The target is a nucleotidyltransferase family protein from Pseudomonadota.

Target sequence: MEARLHDLLNADPWRMAILHLLRTLDLPDGWVAAGFVRDAVWDHLHGHAPSIPVGDIDIIWFDPIRTDPALDRQIEQQLAALRQDIDWSVKNQARMHLRNRDALYADAADAMRHWTETATAIGVRLTADERLEINAPFGLDDLFGLRLVPGPAFLGARRAIFDARVRTKRWLTRYPRLQPD

Starting binder sequence: MSETSRLLSEFASAAKDFIEAERRGDVEGMDEAFDRVLDAQEDLWPLLRSSRRGRPLLRFLAVIVNMLYSRLRRATGNGPFSSSRDRRYDSR

Predicted starting complex, target first:
């Protein structure tokens, strides 16, 4: 499945340009994540043309030293100046535990383990020598299997948040082959 | 009133609202007030981070934030709770 994701992204010039841009920022533990990856795979598996993501482009990183929220906004502004057509979201995961009501995260992968859906908890980046690197704390099986699975933190009292997201995103309409949980 | 003074007042007001909600056993009110505390803290960072007097104040505010968070976690049993706000991916 990693080879399938490699081929899919390498064949998508729009997404590759974003990955090259992220690489120039050299953010510690930095990834383009969430809908950037998820929608690429789901579009492919539905025979859709590659689409520009409907929402923002999610960049995450992890640095417990530089937790100033204004730095994230500054990076968003730098990116907007370079790609005015993109709605950027930059979030240092080392500071997000308070907003998410979680314990401190250990790294970006640990932060993604607390995300709403397993298929959303995926990040990609380019290494310095331009190889694709994948961060998938739950693996790629649910994503490529078209399974809508709540993350572990959403199996109990928080399940309603997962259910509301599936409705609000209209995923079952856009991607009718998805398998509901 | 300066922007810094306004935001410090907002921080203090939100912290007060948190404490009053805690006294009532109003966990939802504590949760809402805590988001307001975080909003004010985040807006204060760019105003205070470069100042000799501002950096110690930011450290003090962070202590307060962590104390309030500890209380919020105890009120919720140290587990996740149902919030209508989904902050983890910050996407639309």
């Amino acid at each position: 499945m990693e080879a399938r994701l490699h081929d899919l992204l390498n064949a998508d010039p729009w997404r590759m340009a974003i990955l090259h841009l992220l690489r120039t920022l050299d953010l510690p533990d930095g990834w383009v994540a969430a809908g950037f990856v998820r929608d690429a795979v789901w579009d492919h598996l539905h025979g859709h043309a590659p689409s520009i993501p409907v929402g923002d482009i999610d960049i995450i990183w992890f640095d417990p030293i530089r937790t100033d929220p204004a730095l994230d906004r500054q990076i968003e502004q730098q990116l907007a100046a370079l790609r005015q057509d993109i709605d950027w979201s930059v979030k240092n995961q080392a500071r997000m535990h308070l907003r998410n009501r979680d314990a401190l995260y250990a790294d970006a992968a640990d932060a993604m383990r607390h995300w709403t859906e397993t298929a959303t908890a995926i990040g990609v980046r380019l290494t310095a020598d331009e190889r694709l690197e994948i961060n998938a704390p739950f693996g790629l099986d649910d994503l490529f299997g078209l399974r809508l699975v709540p993350g572990p933190a959403f199996l109990g009292a928080r399940r309603a948040i997962f259910d509301a997201r599936v409705r609000t995103k209209r995923w079952l309409t856009r991607y009718p082959r998805l398998q509901p949980d | 009133m300066s922007e810094t003074s306004r935001l410090l007042s907002e921080f203090a007001s939100a912290a007060k609202d948190f404490i009053e909600a805690e006294r009532r056993g109003d966990v939802e009110g504590m949760d809402e007030a805590f988001d307001r505390v975080l909003d004010a803290q985040e807006d204060l960072w760019p105003l205070l981070r470069s100042s000799r007097r501002g950096r110690p104040l930011l450290r003090f505010l962070a202590v307060i934030v962590n104390m309030l968070y500890s209380r919020l976690r105890r009120a919720t049993g140290n587990g996740p709770f149902s919030s209508s706000r989904d902050r983890r991916y910050d996407s639309r």

All structures and binding changes described here were predicted by a model, not measured in the lab.

## Trial 1

Given Asp31Tyr/Phe34Tyr/Trp45Tyr/Arg73Glu, the model expected greatly diminished binding, so the starting design remained the running best. In that design, the binder's Asp31, Phe34 and Arg73 all met the target's Arg101, through a salt bridge, packing and a hydrogen bond to its backbone, respectively. The binder's Trp45 lay against the target's Asp68 and Pro69. The variant could not be placed reliably, and no single substitution could be blamed.

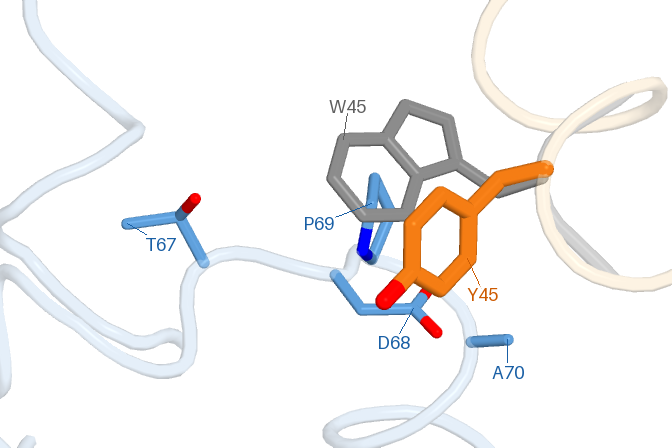
Trp45Tyr near the target's Asp68 and Pro69, with the variant laid onto the earlier pose, the old side chain gray, the new one orange and target residues blue. Only one of the repeated predictions is pictured each time, with dashes for its possible hydrogen bonds; the text counts only contacts that most of the models share.

## Trial 2

For binding to the target, Phe34Met/Trp45Tyr was predicted to be very harmful. In the binder's second helix, Met34 still touched the target's Arg101 but no longer its Leu98, while Tyr45 kept the tryptophan's partners. Losing broad aromatic surfaces may have mattered, but these modest contact changes did not explain so large a drop.

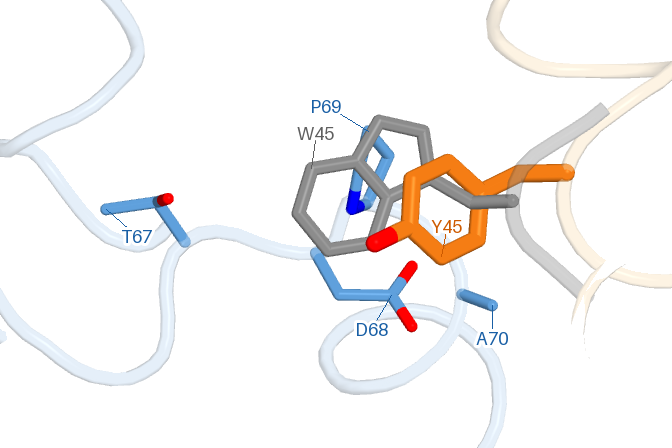
Trp45Tyr beside the target's Thr67, Asp68, Pro69 and Ala70.

## Trial 3

After Asp35Glu/Leu38Asp/Val65Ile/Asp86Glu, the binder was expected to bind far more loosely, and no dependable pose emerged. Its Asp35 had formed salt bridges with the target's Arg99 and Arg101, and its Leu38 had packed against Leu98 and Arg99. Positions 65 and 86 had been peripheral. Burying a charge is costly, making Asp38 a plausible, though unisolated, cause.

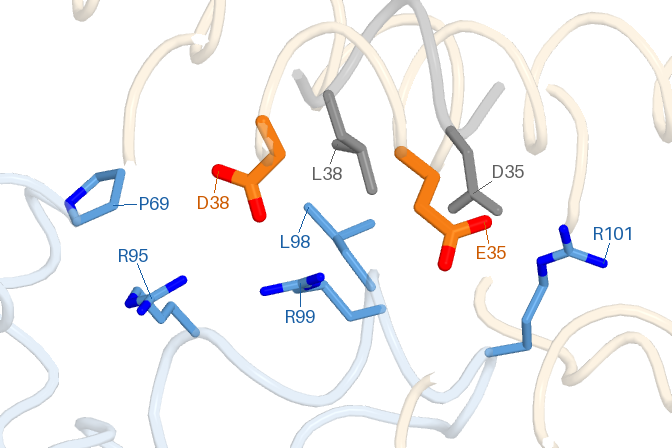
Leu38Asp and Asp35Glu near the target's Leu98, Arg99 and Arg101.

## Trial 4

Predicted affinity following Leu38Ile/Tyr89Thr turned out lower. The binder's Ile38 still packed against the target's Leu98 and Arg99, and Thr89, in the binder's tail, gained contact with the target's Trp115. Isoleucine branches closer to the backbone and may have fitted less well, but the contacts showed no clear cause.

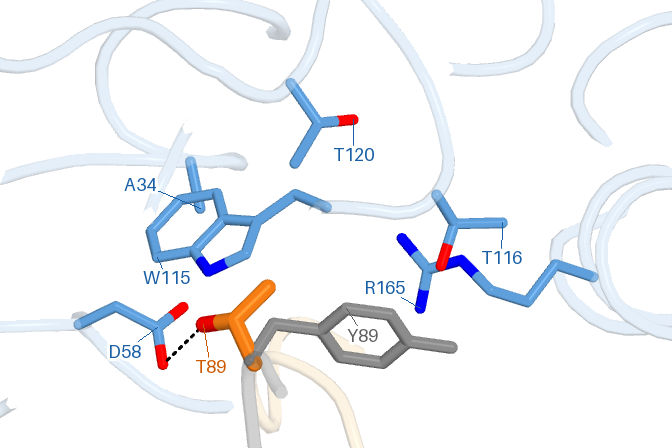
Tyr89Thr near the target's Trp115, Thr116 and Arg165.

## Trial 5

Given Phe81Asn/Asp86Glu/Arg88Lys/Ser91Leu, the model expected essentially unaltered binding, and the starting design was kept. The binder's positions 81 and 88 let go of the target's Arg101 and Asn100, respectively, while Glu86 and Leu91 only grazed the surface. The lost tail contacts apparently contributed little.

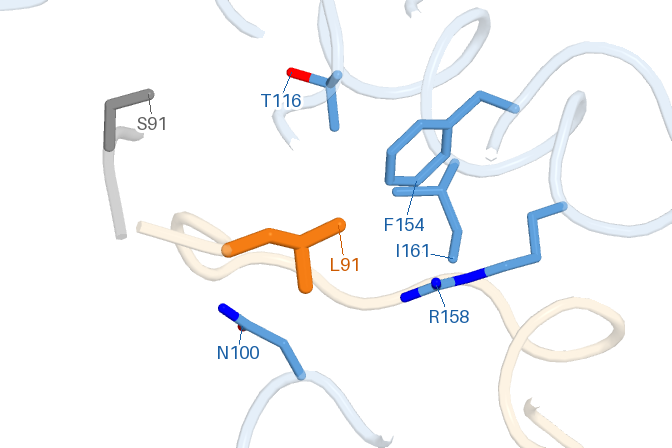
Ser91Leu near the target's Asn100, Thr116 and Phe154, with the old binder laid onto the new pose.

## Trial 6

For binding to the target, Tyr69His/Ser82Pro/Ser91Leu/Arg92Lys was predicted to be beneficial, and this variant became the running best. In the binder's third helix, His69 kept the tyrosine's contacts with the target's Leu98 and Asp102 backbone, but traded Arg101 for a hydrogen bond to the His97 backbone. The binder's Val65 now packed against that same Leu98.

Tail positions that had only skimmed the target also engaged it. The binder's Pro82 rested on the target's Arg158, Leu91 packed against Thr116 and hydrogen-bonded through its backbone to Trp115, and Lys92 lay against Ala34, Asp58 and Trp115. Proline restricts a loop's motion and leucine offers nonpolar surface, so a better-seated tail may explain the gain. Leu91 had brought no improvement in trial 5, however, and credit belonged to the set.

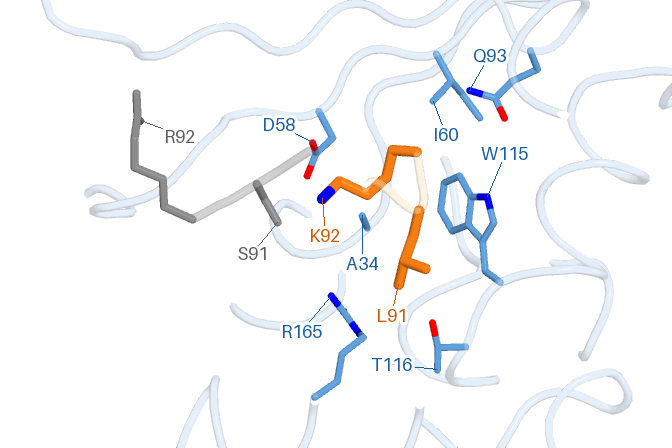
Arg92Lys and Ser91Leu near the target's Ala34, Asp58, Trp115 and Thr116, with the old binder laid onto the new pose.

## Trial 7

After Gln41Asn/Glu42Asp/Asn66Gln/Arg87Glu, the binder was expected to bind more loosely than the running best. Its Asp42 preserved the glutamate's packing on the target's Pro69 and salt bridge to Arg99, and the other substituted residues made no lasting contact. The losses lay elsewhere: the binder's His69 released the target's His97, and the backbones of its Thr76 and Pro80 stopped hydrogen-bonding to the target's Arg158.

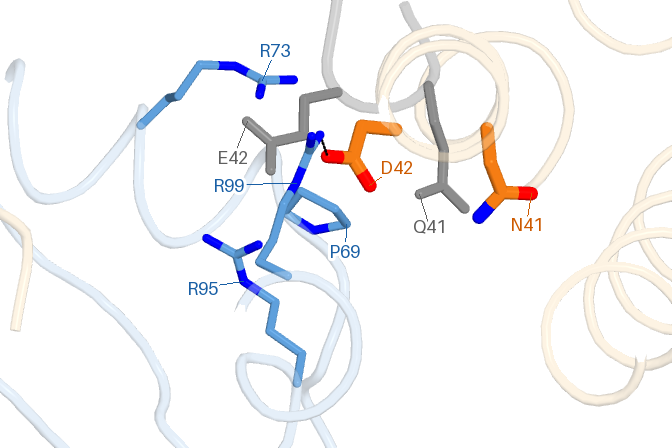
Glu42Asp and Gln41Asn near the target's Pro69, Arg73, Arg95 and Arg99.

## Trial 8

Predicted affinity following Gln41His/Glu42Asp turned out about the same, leaving the running best in place. The binder's His41 stayed clear of the target, and Asp42 again held the target's Pro69 and Arg99, so the shorter acid seemed adequate. The hydrogen bond to the target's His97 vanished here too, suggesting that it was dispensable.

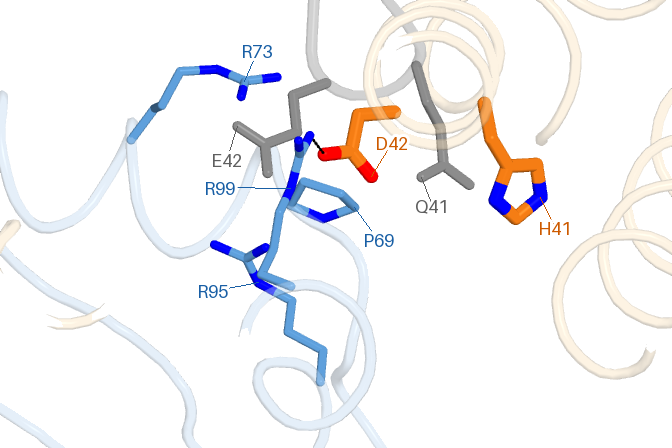
Glu42Asp and Gln41His near the target's Pro69, Arg73, Arg95 and Arg99.

## Trial 9

Given Glu42Asp/Asn78Arg, the model expected diminished binding. Asp42 behaved as in trial 8, which pointed suspicion at Arg78. This binder loop residue gained a salt bridge to the target's Asp102 but brought positive charge close to its Arg158. Repulsion may have disturbed the loop, since the binder's Thr76 and Pro80 again lost their hydrogen bonds to that arginine.

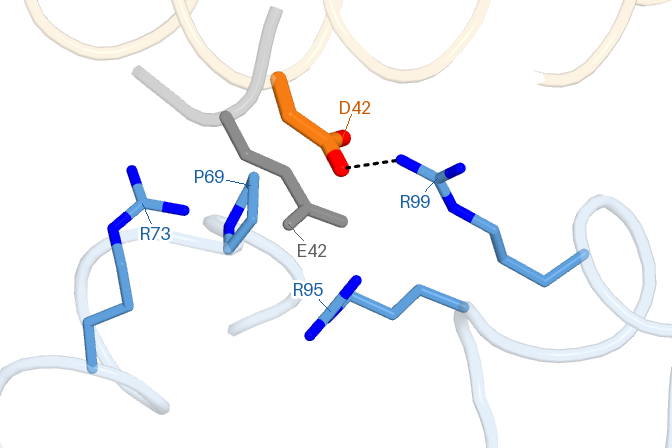
Glu42Asp near the target's Pro69, Arg73, Arg95 and Arg99.

## Trial 10

For binding to the target, Asp35Glu/Leu38Pro was predicted to be severely harmful, leaving no trustworthy pose. Proline lacks the backbone amide hydrogen that a helix needs, so it may have distorted the binder segment facing the target's Leu98, Arg99 and Arg101. As in trial 3, Glu35 came with a drastic change at position 38, and its own effect remained unknown.

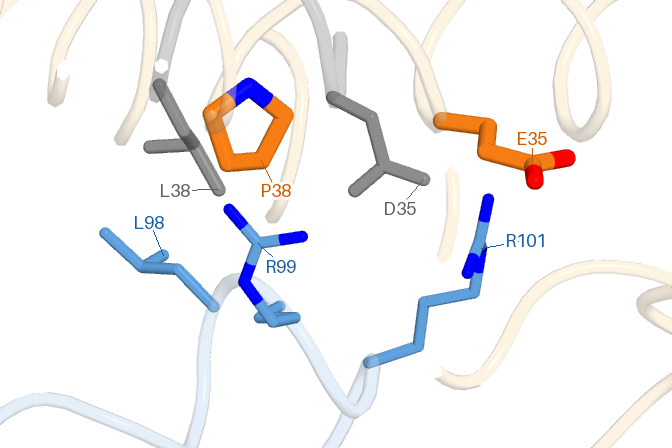
Leu38Pro and Asp35Glu near the target's Leu98, Arg99 and Arg101.

## Trial 11

After Asp31His/Gly77Asp, the binder was expected to bind much more loosely. Its His31 packed against and hydrogen-bonded to the target's Arg101 but could not replace the salt bridge. Its Asp77 made no stable contact, and the neighbouring Thr76 and Pro80 lost their hold on the target's Arg158. Glycine permits backbone shapes that other residues resist, so either charge pairing or loop geometry could have been responsible.

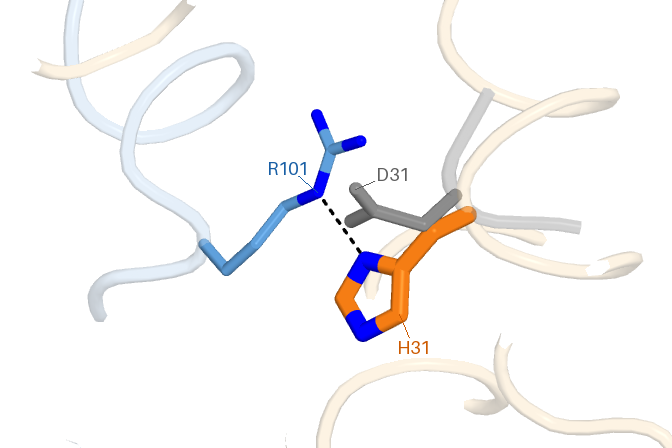
Asp31His beside the target's Arg101.

## Trial 12

Predicted affinity following Phe34Asn/Gly79Ala/Pro80Leu/Tyr89Lys turned out lower. The binder's position 34 moved from the target's Leu98 to its Arg101, and Ala79 lost the glycine's backbone hydrogen bond to that arginine. Leu80 still packed against the target's Arg158 and Ile161, but without the proline's hydrogen bond to Arg158 or contact with Phe154. Lys89 gave up the tyrosine's packing on the target's Asn100, Phe154 and Ile161. The cost may have been shared among these losses.

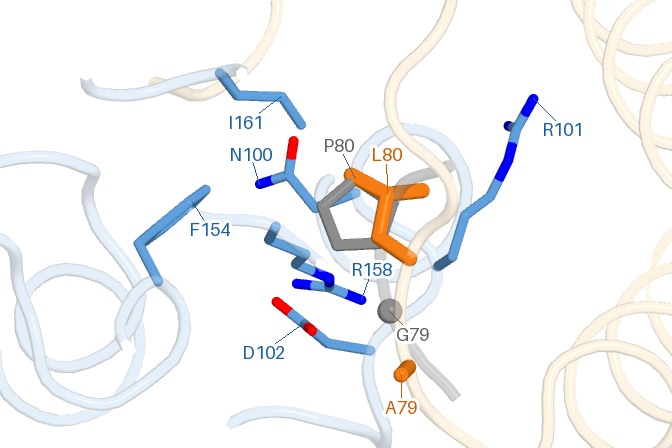
Pro80Leu and Gly79Ala near the target's Arg101, Phe154, Arg158 and Ile161.

## Trial 13

Given Asp31Ala/Arg49Glu, the model expected diminished binding. The binder's Ala31 kept a backbone hydrogen bond to the target's Arg101 but lost the salt bridge, while Glu49 placed a negative charge near the target's Asp68. Both substitutions plausibly worsened the charge match, at opposite ends of the second helix.

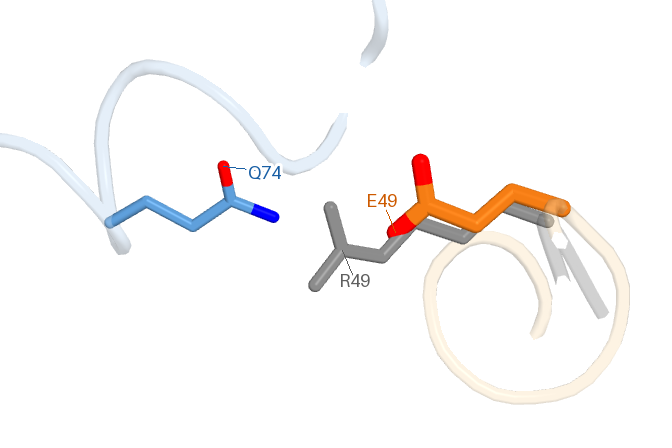
Arg49Glu near the target's Gln74.

## Trial 14

For binding to the target, Arg73Pro/Phe81Lys was predicted to be harmful. The binder's Arg73 had hydrogen-bonded to the target's Arg101 backbone and packed along Arg101, Asp102 and Ala103. Pro73 did none of this, and the binder shifted position. Since Phe81 had been marginal, losing the long side chain and straining the third helix seemed the likelier cause.

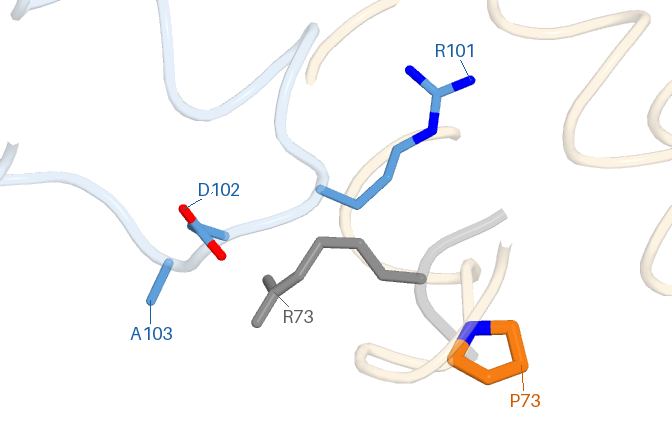
Arg73Pro beside the target's Arg101, Asp102 and Ala103.

## Trial 15

After Leu38Gln/Asp43Glu, the binder was expected to bind far more loosely, and the model could not settle on a pose. The binder's Asp43 had only brushed the target's Arg73, whereas Leu38 had sat against its Leu98 and Arg99. A polar side chain, even uncharged, probably suited this packing site poorly.

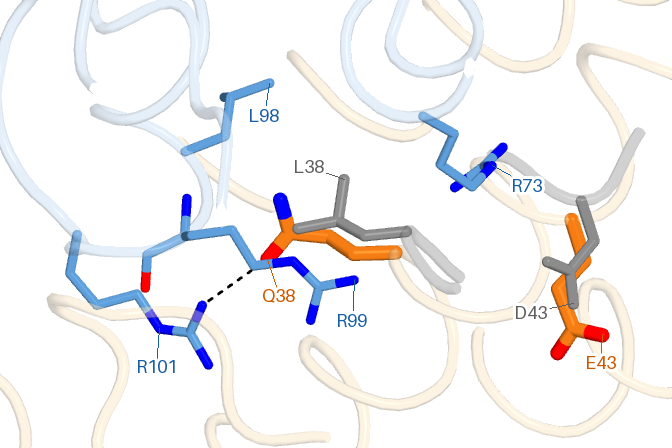
Leu38Gln and Asp43Glu near the target's Arg73, Leu98, Arg99 and Arg101.

## Trial 16

Predicted affinity following Leu38Phe/Val65Leu turned out much lower. Both enlarged binder residues lost their packing on the target's Leu98. Phe38 still touched the target's Arg99, but the binder's Asp35, Asp39 and Glu42 all lost their salt bridges to it. The extra bulk may have crowded the site, suggesting that shape mattered as well as hydrophobicity.

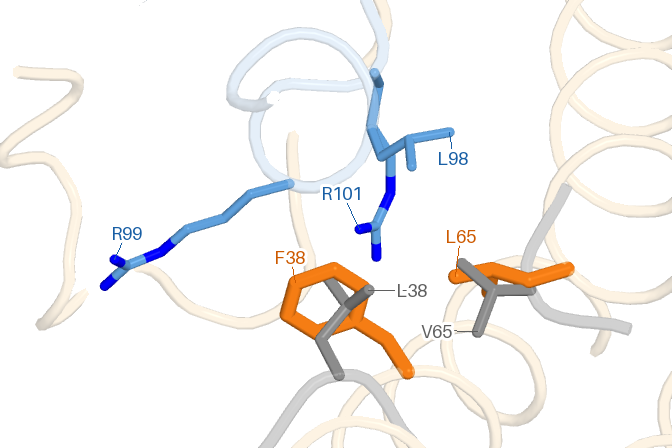
Leu38Phe and Val65Leu near the target's Leu98, Arg99 and Arg101.

## Trial 17

Given Asp86Ser/Asp90Asn, the model expected improved binding, and both substitutions joined the running best. The binder's Asp86 had hydrogen-bonded to the target's Thr168, and Asp90 had paired with the target's Lys91 and packed against Met96. Neither replacement made a persistent contact, so the contacts did not explain the gain. Removing negative charge may have let the tail settle more favorably.

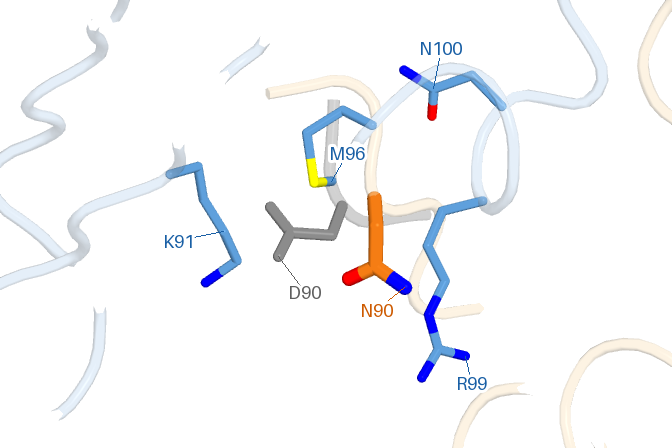
Asp90Asn near the target's Lys91, Met96, Arg99 and Asn100.

## Trial 18

For binding to the target, Asn90Asp/Lys92Arg was predicted to be harmful, and neither substitution was kept. The restored Asp90 found no partner, while the binder's Arg92 left the lysine's site on the target's Ala34, Asp58 and Trp115. The binder's Thr76, Gly77 and Pro80 also lost backbone hydrogen bonds to the target's Arg158. Either substitution might have unseated the tail.

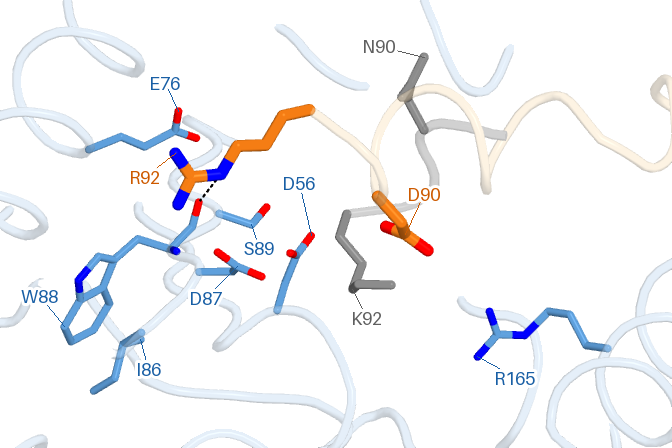
Lys92Arg and Asn90Asp near the target's Asp56, Ser89 and Arg165, with the old binder laid onto the new pose.

## The overall best design

The best design came from trial 17 and carried Tyr69His/Ser82Pro/Asp86Ser/Asp90Asn/Ser91Leu/Arg92Lys. Its interface was modelled with confidence, and its predicted binding was far better than that of the starting design.

Final binder sequence: MSETSRLLSEFASAAKDFIEAERRGDVEGMDEAFDRVLDAQEDLWPLLRSSRRGRPLLRFLAVIVNMLHSRLRRATGNGPFPSSRSRRYNLK

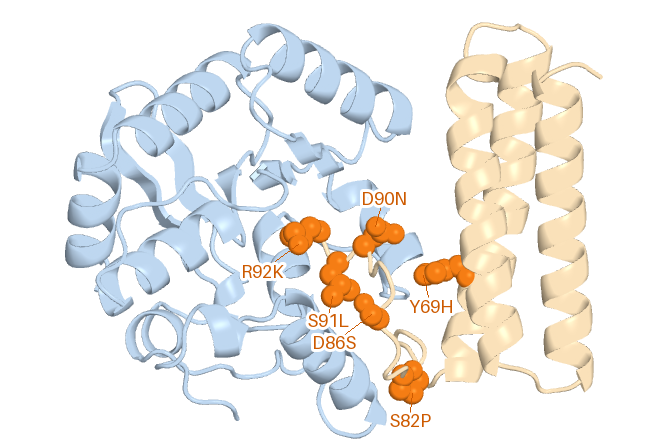
The whole final complex, with the target pale blue, the binder pale orange and side chains that differ from the start as orange spheres.

## What the predictions favored

The predictions favored a binder built around the target's Leu98, Arg99 and Arg101. On the binder's second helix, that meant acids at 31, 35, 39 and 42 facing the arginines, with either aspartate or glutamate at 42. Leucine was preferred at 38, where every variant with a charged, polar, differently branched, aromatic or proline replacement fared worse, although each carried other substitutions. Phe34 and Trp45 were best left as they were, and the target's Asp68 appeared to suit a positive partner at 49.

On the third helix, the favored design packed Val65 and His69 against the target's Leu98 and laid the long Arg73 along Arg101 to Ala103. The following loop, with its glycines and prolines, offered backbone hydrogen bonds to the target's Arg158, which several poorer variants lost. The tail did best with neutral polar residues at 86 and 90, and with Leu91 and Lys92 near the target's Trp115.

The predictions argued against proline within the contacting helices, extra bulk beside the target's Leu98, loss of the acid facing its Arg101, and like charges near its Asp68 or Arg158.